User: The target is the Ger(x)C family spore germination C-terminal domain-containing protein from Clostridium thermarum.

Target sequence: MPDPVWDSKKATVEILSVKTKIKTAVEEDQPKYTVDTSIIANMTEIQDKVYEITPQYWTDVENQLRKVMATLIKDTIKKAQNQYQSDIFGFCEDLRIKNPKLWKQTIENWDDVFKACPVDVNVKVILKRPSIIKQPLKIREKGDL

Starting binder: GKADKNLNYLLYALLRGSSSTIDFGPDLSDKEEKKLAKKFRKKARKYFKKHPEVVEKIKKEFPKGDEKFEDLFNDILA

Co-folded model of the target and the binder:
Amino acid sequence: MPDPVWDSKKATVEILSVKTKIKTAVEEDQPKYTVDTSIIANMTEIQDKVYEITPQYWTDVENQLRKVMATLIKDTIKKAQNQYQSDIFGFCEDLRIKNPKLWKQTIENWDDVFKACPVDVNVKVILKRPSIIKQPLKIREKGDL
Amino acid sequence: GKADKNLNYLLYALLRGSSSTIDFGPDLSDKEEKKLAKKFRKKARKYFKKHPEVVEKIKKEFPKGDEKFEDLFNDILA
Repeated sequence: MPDPVWDSKKATVEILSVKTKIKTAVEEDQPKYTVDTSIIANMTEIQDKVYEITPQYWTDVENQLRKVMATLIKDTIKKAQNQYQSDIFGFCEDLRIKNPKLWKQTIENWDDVFKACPVDVNVKVILKRPSIIKQPLKIREKGDL
Repeated sequence: GKADKNLNYLLYALLRGSSSTIDFGPDLSDKEEKKLAKKFRKKARKYFKKHPEVVEKIKKEFPKGDEKFEDLFNDILA
């Protein structure tokens, strides 16, 4: 028998745009990166027969999408750092621009430096509201994940 | 910087056009978040398979001489 999951709500979202900015800092002769990602998304389906979209419902979907995207981005960077120790993103070039002296000191062992450097990930999500003219939201009683 | 462009391009390609059902509520676990993130990566792999020209653009921005780019790229998306 499946467990009832009425406490869990579902919304179908579509990612429309992603914009990322990386800030490079140097602390105690170590590079430190902050990844700020802004996401615009659209909500295409509502499950569990929610006929009214309140500000809180909208905020809850945005918050969950933010958490999921942050996890995705963190895990992607961690795989590059920990499993492959390979800077496929070019963090090295950003250090060269920000602090050429430290860059010269680290370039010969950049893979080790990249593995060890702190990376903070911040995500902001804007969930676009469907236009009343464009397309009404559809109600869906059940769906697979 | 250059890393902005490379990471943004990878993330945009990972996420653009992806559609997924999101569970949300006060007590969703880290496991559910990771499960959904994995679903997005799987959709991105499917997208890149259909659009090898996007992979080539990302590869051109990758540091010269990395013969393992395709392996690394696919493994990161796993």

Model: All structures and binding effects here are model predictions, with nothing measured experimentally.

User: What happens on changing binder aspartate 4 to valine and phenylalanine 24 to tryptophan?

Model: The modelled interface deteriorates, so the starting binder remains the working design. Val4 loses aspartate's hydrogen bond to the backbone of target Ile22 and its contact with Lys21. On the binder's strand, Trp24 keeps target Lys9, Tyr57 and Gln64 but loses Lys10, Asp60 and Val61. Either substitution could be responsible.

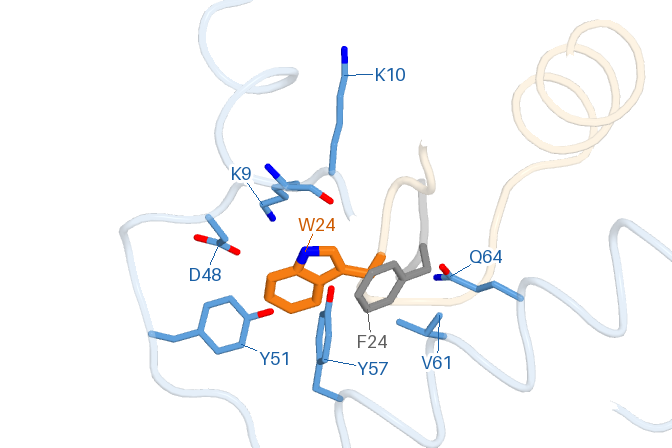
Phenylalanine 24 to tryptophan near target Lys9, Tyr57 and Gln64, with the old side chain gray, the new orange and target residues blue. The close-ups each come from a single predicted structure, whose polar contacts are dashed; the text follows the consensus of the predictions, so the two can differ.

User: What about leucine 15 to alanine with leucine 72 to arginine?

Model: This mutant is predicted to be neutral and is not kept. In the first helix, Ala15 retains target Ile15 but no longer reaches Val18, Met69 or Leu72. Binder Arg72 trades target Tyr84 and Ile88 for Ser86. New nonpolar contacts elsewhere may offset these losses.

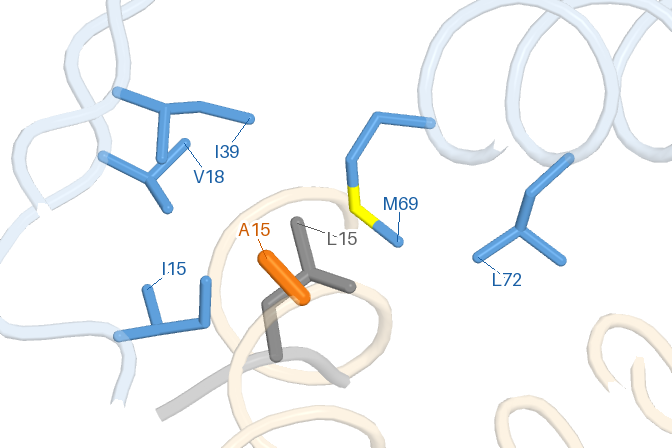
Leucine 15 to alanine beside target Ile15, Val18, Met69 and Leu72.

User: And lysine 2 to arginine with phenylalanine 24 to tryptophan?

Model: Predicted affinity holds about level, leaving the working design unchanged. Arg2 adds a salt bridge to target Glu93, while Trp24 again loses target Asp60 and Val61. Tryptophan is tolerated in this pairing, which casts suspicion on Val4 in the first mutant, although Arg2 could be compensating.

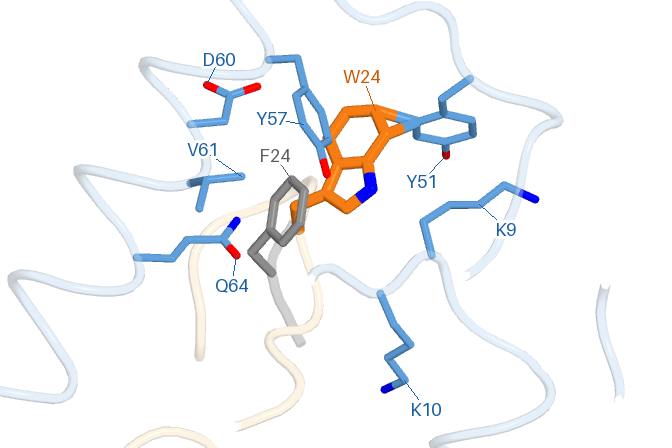
Phenylalanine 24 to tryptophan among target Lys9, Lys10, Tyr57 and Gln64.

User: How do aspartate 23 to glutamate and aspartate 66 to asparagine fare?

Model: They come out about even in the prediction, and neither is retained. Glu23 loses the salt bridge to target Lys10, suggesting it is dispensable, but its backbone still bonds to target Gln64. Binder position 66 makes no lasting contact as either residue.

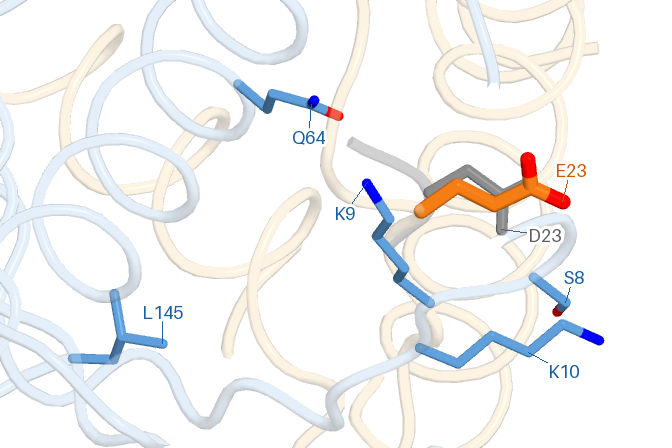
Aspartate 23 to glutamate near target Lys10 and Gln64.

User: What about phenylalanine 24 to leucine with glutamate 33 to isoleucine?

Model: The modelled interface improves, and this becomes the working design. Leu24 preserves the backbone hydrogen bond with target Lys9 and still meets Tyr57 and Val61. In the second helix, Glu33 touched only target Lys67, whereas Ile33 also reaches Val68 and Thr71. A branched hydrocarbon plausibly suits that helical surface better than a carboxylate, though the two substitutions cannot be separated.

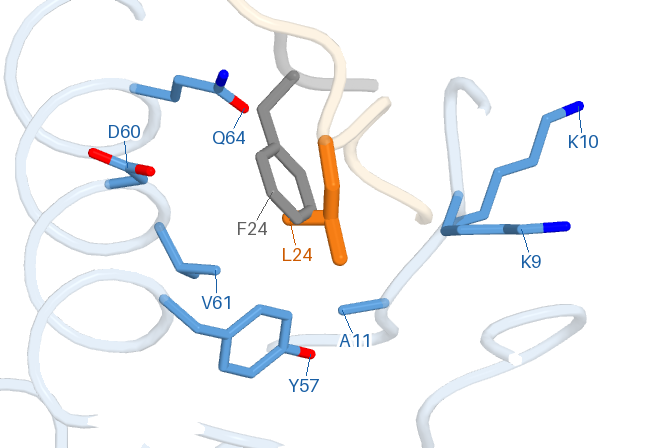
Phenylalanine 24 to leucine beside target Lys9, Tyr57 and Val61.

User: From there, isoleucine 33 to tryptophan and lysine 68 to isoleucine?

Model: Predicted affinity falls sharply, and the pair is dropped. Ile33 lay against target Lys67, Val68 and Thr71, and binder Lys68 against target Ser86 and Ile88, but the mutant cannot be placed reliably. Tryptophan may be too bulky, though there are no dependable new contacts to confirm it.

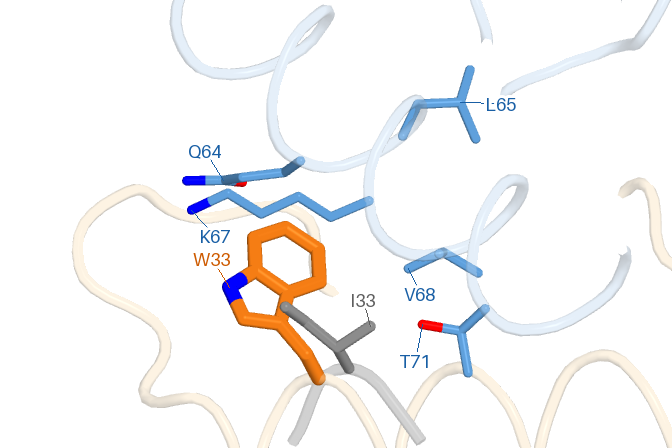
Isoleucine 33 to tryptophan near target Lys67, Val68 and Thr71.

User: What of lysine 68 to methionine and phenylalanine 69 to methionine?

Model: These fourth-helix substitutions are predicted to be neutral and are set aside. Met68 keeps target Ile88 but loses Ser86, and binder Met69 gives up phenylalanine's contact with that same Ile88. Gains elsewhere, including a salt bridge from binder Arg16 to target Glu14, may balance this.

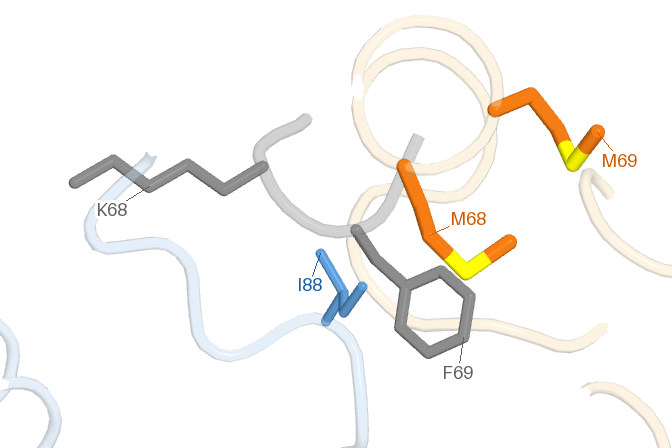
Lysine 68 and phenylalanine 69 to methionine near target Ile88, with the old binder overlaid on the new pose.

User: And leucine 24 to arginine with aspartate 66 to isoleucine?

Model: This mutant comes out far behind in the prediction and is discarded. No trustworthy bound arrangement emerges. Asp66 only grazed target Ile88, while Leu24 nestled against target Lys9, Tyr57 and Val61. Putting a positive charge beside that lysine and two hydrophobic neighbours seems the likelier problem.

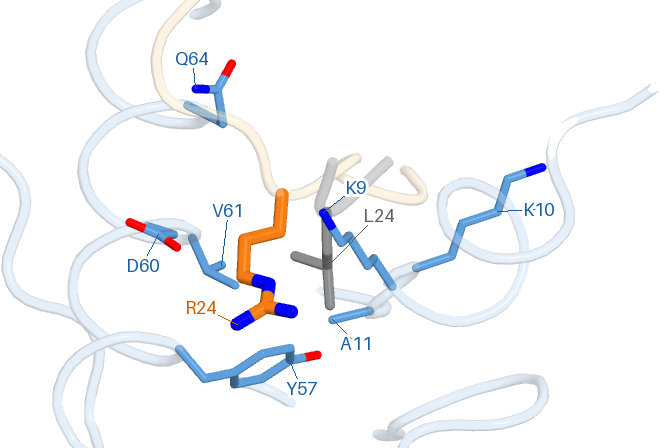
Leucine 24 to arginine among target Lys9, Tyr57 and Val61.

User: How about lysine 2 to arginine and alanine 37 to glutamine?

Model: The pair is predicted to be deleterious, so the working design stands. Position 2 only skims the target with either residue. Ala37 touched target Leu72; Gln37 adds target Thr71 and a hydrogen bond to the Val68 backbone. Stripping water from its polar amide may cost more than that bond returns.

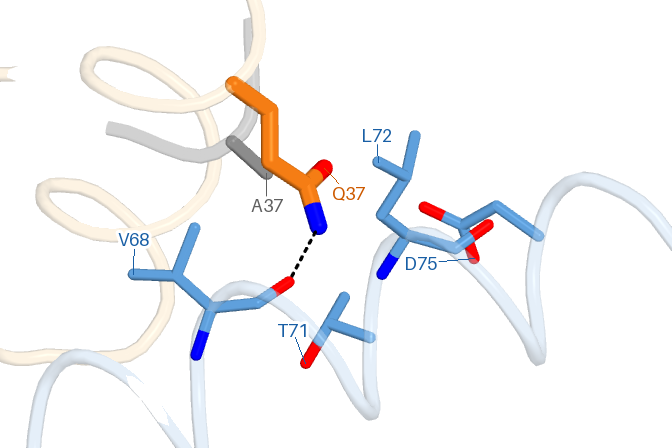
Alanine 37 to glutamine beside target Val68, Thr71 and Leu72.

User: What follows from proline 26 to phenylalanine and isoleucine 33 to alanine?

Model: Predicted affinity falls, and neither is kept. In a binder loop, Phe26 reaches target Asp60, where proline merely brushed Gln64. Ala33 retains target Lys67 but loses Val68 and Thr71, consistent with isoleucine providing useful coverage. Losing proline's rigidity could also matter.

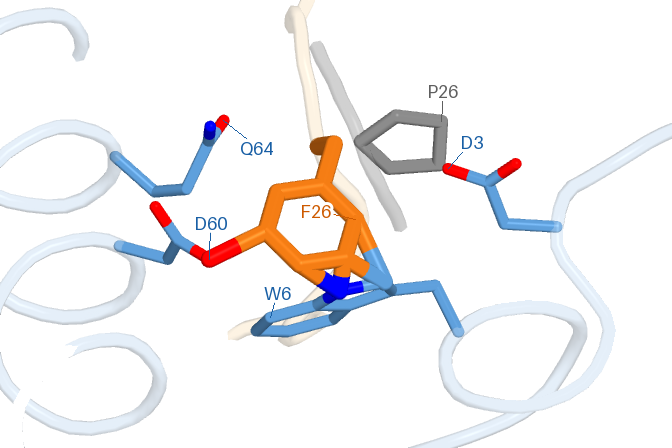
Proline 26 to phenylalanine near target Trp6, Asp60 and Gln64.

User: And isoleucine 33 to arginine with phenylalanine 40 to alanine?

Model: The modelled interface deteriorates, so both are dropped. Arg33 loses target Val68 and Thr71 and brings a like charge close to Lys67. Phe40 covered target Val13, Ile15, Leu65, Val68 and Met69, whereas alanine scarcely reaches Leu72. Repulsion and lost hydrophobic burial are both plausible causes.

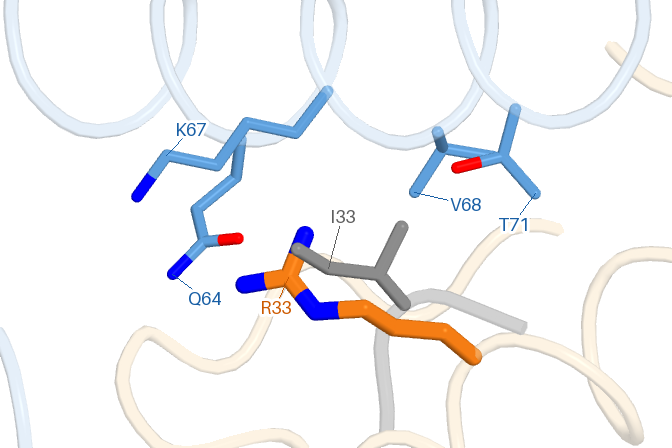
Isoleucine 33 to arginine beside target Lys67, Val68 and Thr71.

User: What about leucine 14 to isoleucine and leucine 72 to phenylalanine?

Model: Predicted affinity is essentially unchanged, and the working design stays. Ile14 loses target Thr76 and only brushes target Leu72. Binder Phe72 keeps target Lys79, Ala80, Tyr84 and Ile88 and adds Phe89, so that site appears to have room for a ring.

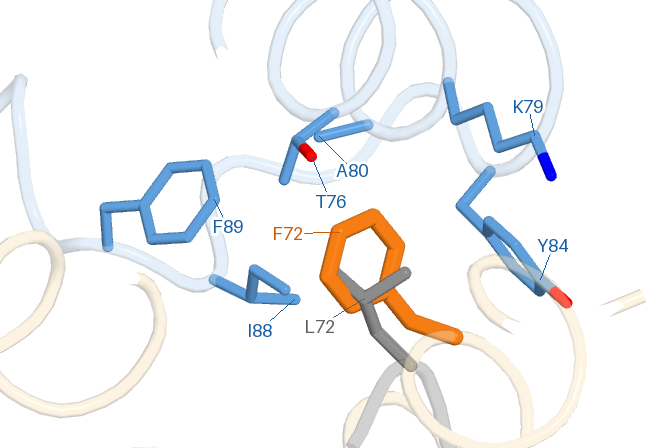
Leucine 72 to phenylalanine among target Lys79, Tyr84, Ile88 and Phe89.

User: How does serine 20 to proline fare with alanine 37 to phenylalanine?

Model: This mutant comes out behind in the prediction and is not retained. Pro20 keeps the backbone hydrogen bond with target Val13, and Phe37 extends from target Leu72 to Val68 and Thr71. These local contacts do not explain the decline, though elsewhere binder Leu7 loses target Ile22 and binder Ile22 loses its packing against target Val13.

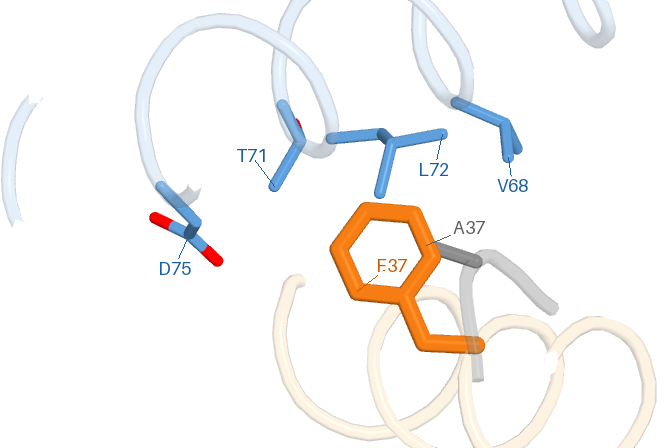
Alanine 37 to phenylalanine beside target Val68, Thr71 and Leu72.

User: And serine 20 to glutamine with alanine 37 to leucine?

Model: Predicted affinity rises, and both join the working design. Gln20 hydrogen-bonds to the backbone of target Ile15, where serine paired with Val13. Leu37 adds target Val68 and Thr71 to Leu72, just as phenylalanine did. Leucine may fit there better than a ring or an amide, but each came with a different partner, so Gln20 could account for the gain.

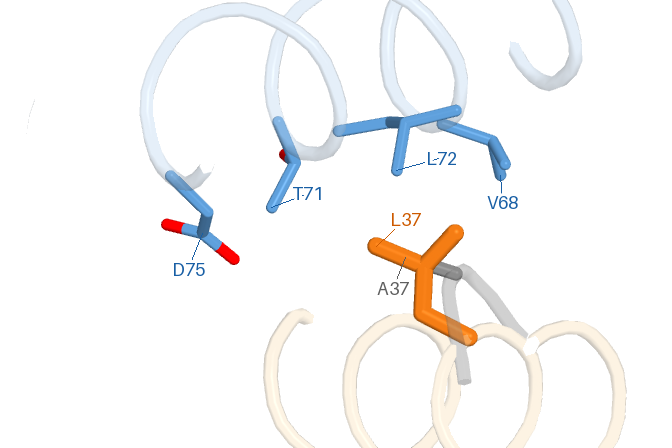
Alanine 37 to leucine beside target Val68, Thr71 and Leu72.

User: What about asparagine 6 to glutamine and leucine 15 to histidine?

Model: Together they are predicted to be deleterious and are left out. Gln6 still touches target Phe89 but loses the hydrogen bond to its backbone, perhaps because the longer side chain misplaces the amide. His15 keeps contact with target Ile15 and bonds to its backbone, while binder Gln20 loses its own backbone pairing there.

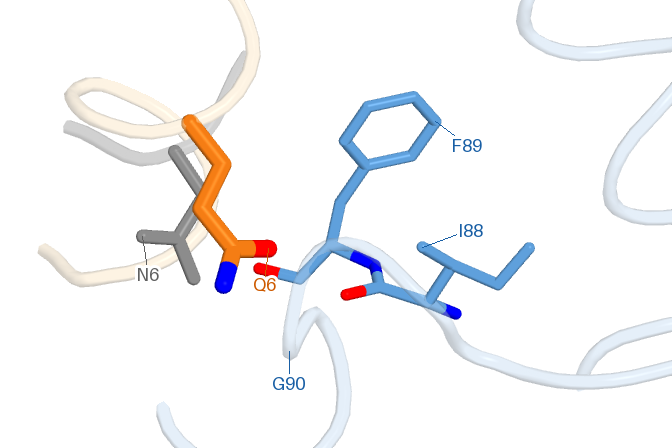
Asparagine 6 to glutamine near target Ile88, Phe89 and Gly90.

User: And aspartate 4 to serine with leucine 24 to phenylalanine?

Model: Predicted affinity falls, leaving the working design as it is. Ser4, like valine earlier, loses the hydrogen bond to target Ile22. Leu24 by now pairs with the backbone of target Ala11 and contacts Val13 and Leu65; Phe24 meets only target Val61. Binder Gln20 and Ile22 also lose backbone bonds, suggesting disturbed strand pairing.

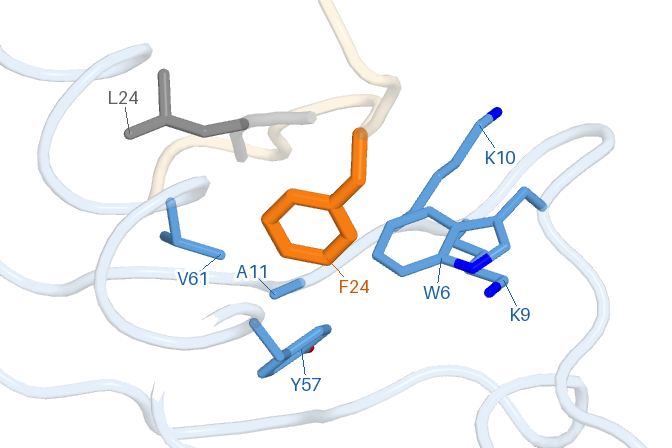
Leucine 24 to phenylalanine near target Ala11, Tyr57 and Val61, with the old binder overlaid on the new pose.

User: What do arginine 16 to leucine and leucine 28 to methionine do?

Model: They are predicted to be beneficial, and both are carried forward. Arg16 had no persistent partner, whereas Leu16 lies against target Leu137, Lys138 and Ile139. Met28 keeps leucine's contacts with target Gln64 and adds Trp6. Either could help by burying more nonpolar surface. Binder Asp4 loses its hydrogen bond to target Ile22, so that bond appears not to be essential.

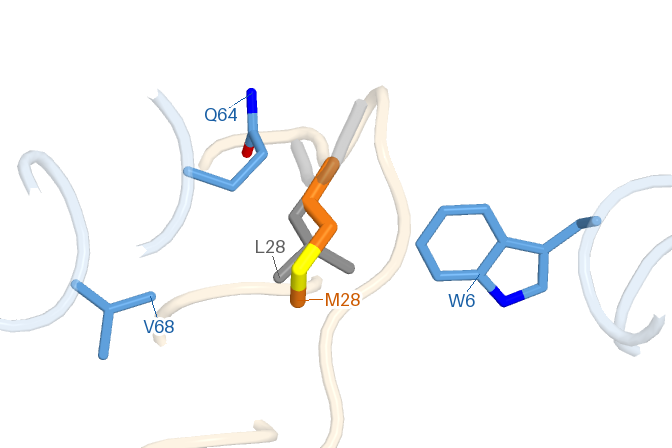
Leucine 28 to methionine near target Trp6, Gln64 and Val68.

User: Which design is best overall?

Model: The current working design, which comes out far ahead of the start in the prediction, with a confidently modelled interface. It carries Leu16, Gln20, Leu24, Met28, Ile33 and Leu37.

Its sequence: GKADKNLNYLLYALLLGSSQTIDLGPDMSDKEIKKLLKKFRKKARKYFKKHPEVVEKIKKEFPKGDEKFEDLFNDILA

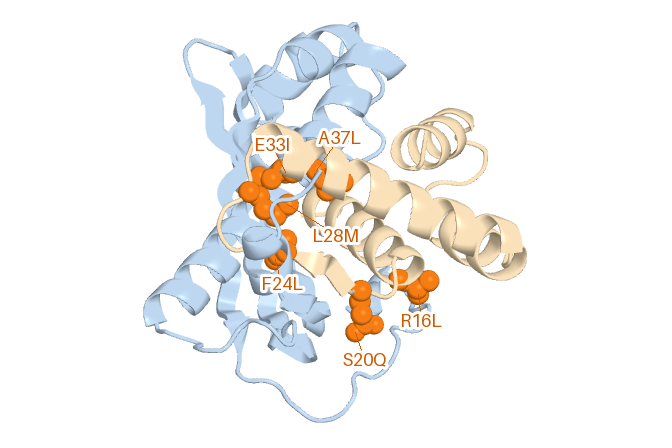
The final complex, with the target pale blue, the binder pale orange and side chains that differ from the start as orange spheres.

User: What does this target want from a binder?

Model: The predictions favor medium-sized nonpolar side chains, although paired substitutions leave individual credit uncertain. Binder Ile33 and Leu37 cover the target helix around Val68, Thr71 and Leu72. Binder Leu24 meets target Val13 and Leu65, Met28 reaches target Trp6, and Leu16 engages the target loop from Leu137 to Ile139.

They also favor backbone pairing of binder Gln20, Ile22 and Leu24 with target Ile15, Val13 and Ala11, with the Gln20 amide adding hydrogen bonds. The best design keeps polar Asp4 and Asn6 in its first helix, Leu7 and Leu10 against target Phe89, and Asp75 in a salt bridge with target Lys79.

Mutants to avoid, by these predictions, are above all those with arginine at binder position 24 or tryptophan at 33. Also disfavored in the pairings tried are alanine or arginine at 33, glutamine or phenylalanine at 37, alanine at 40, and replacements of Asp4 or Asn6.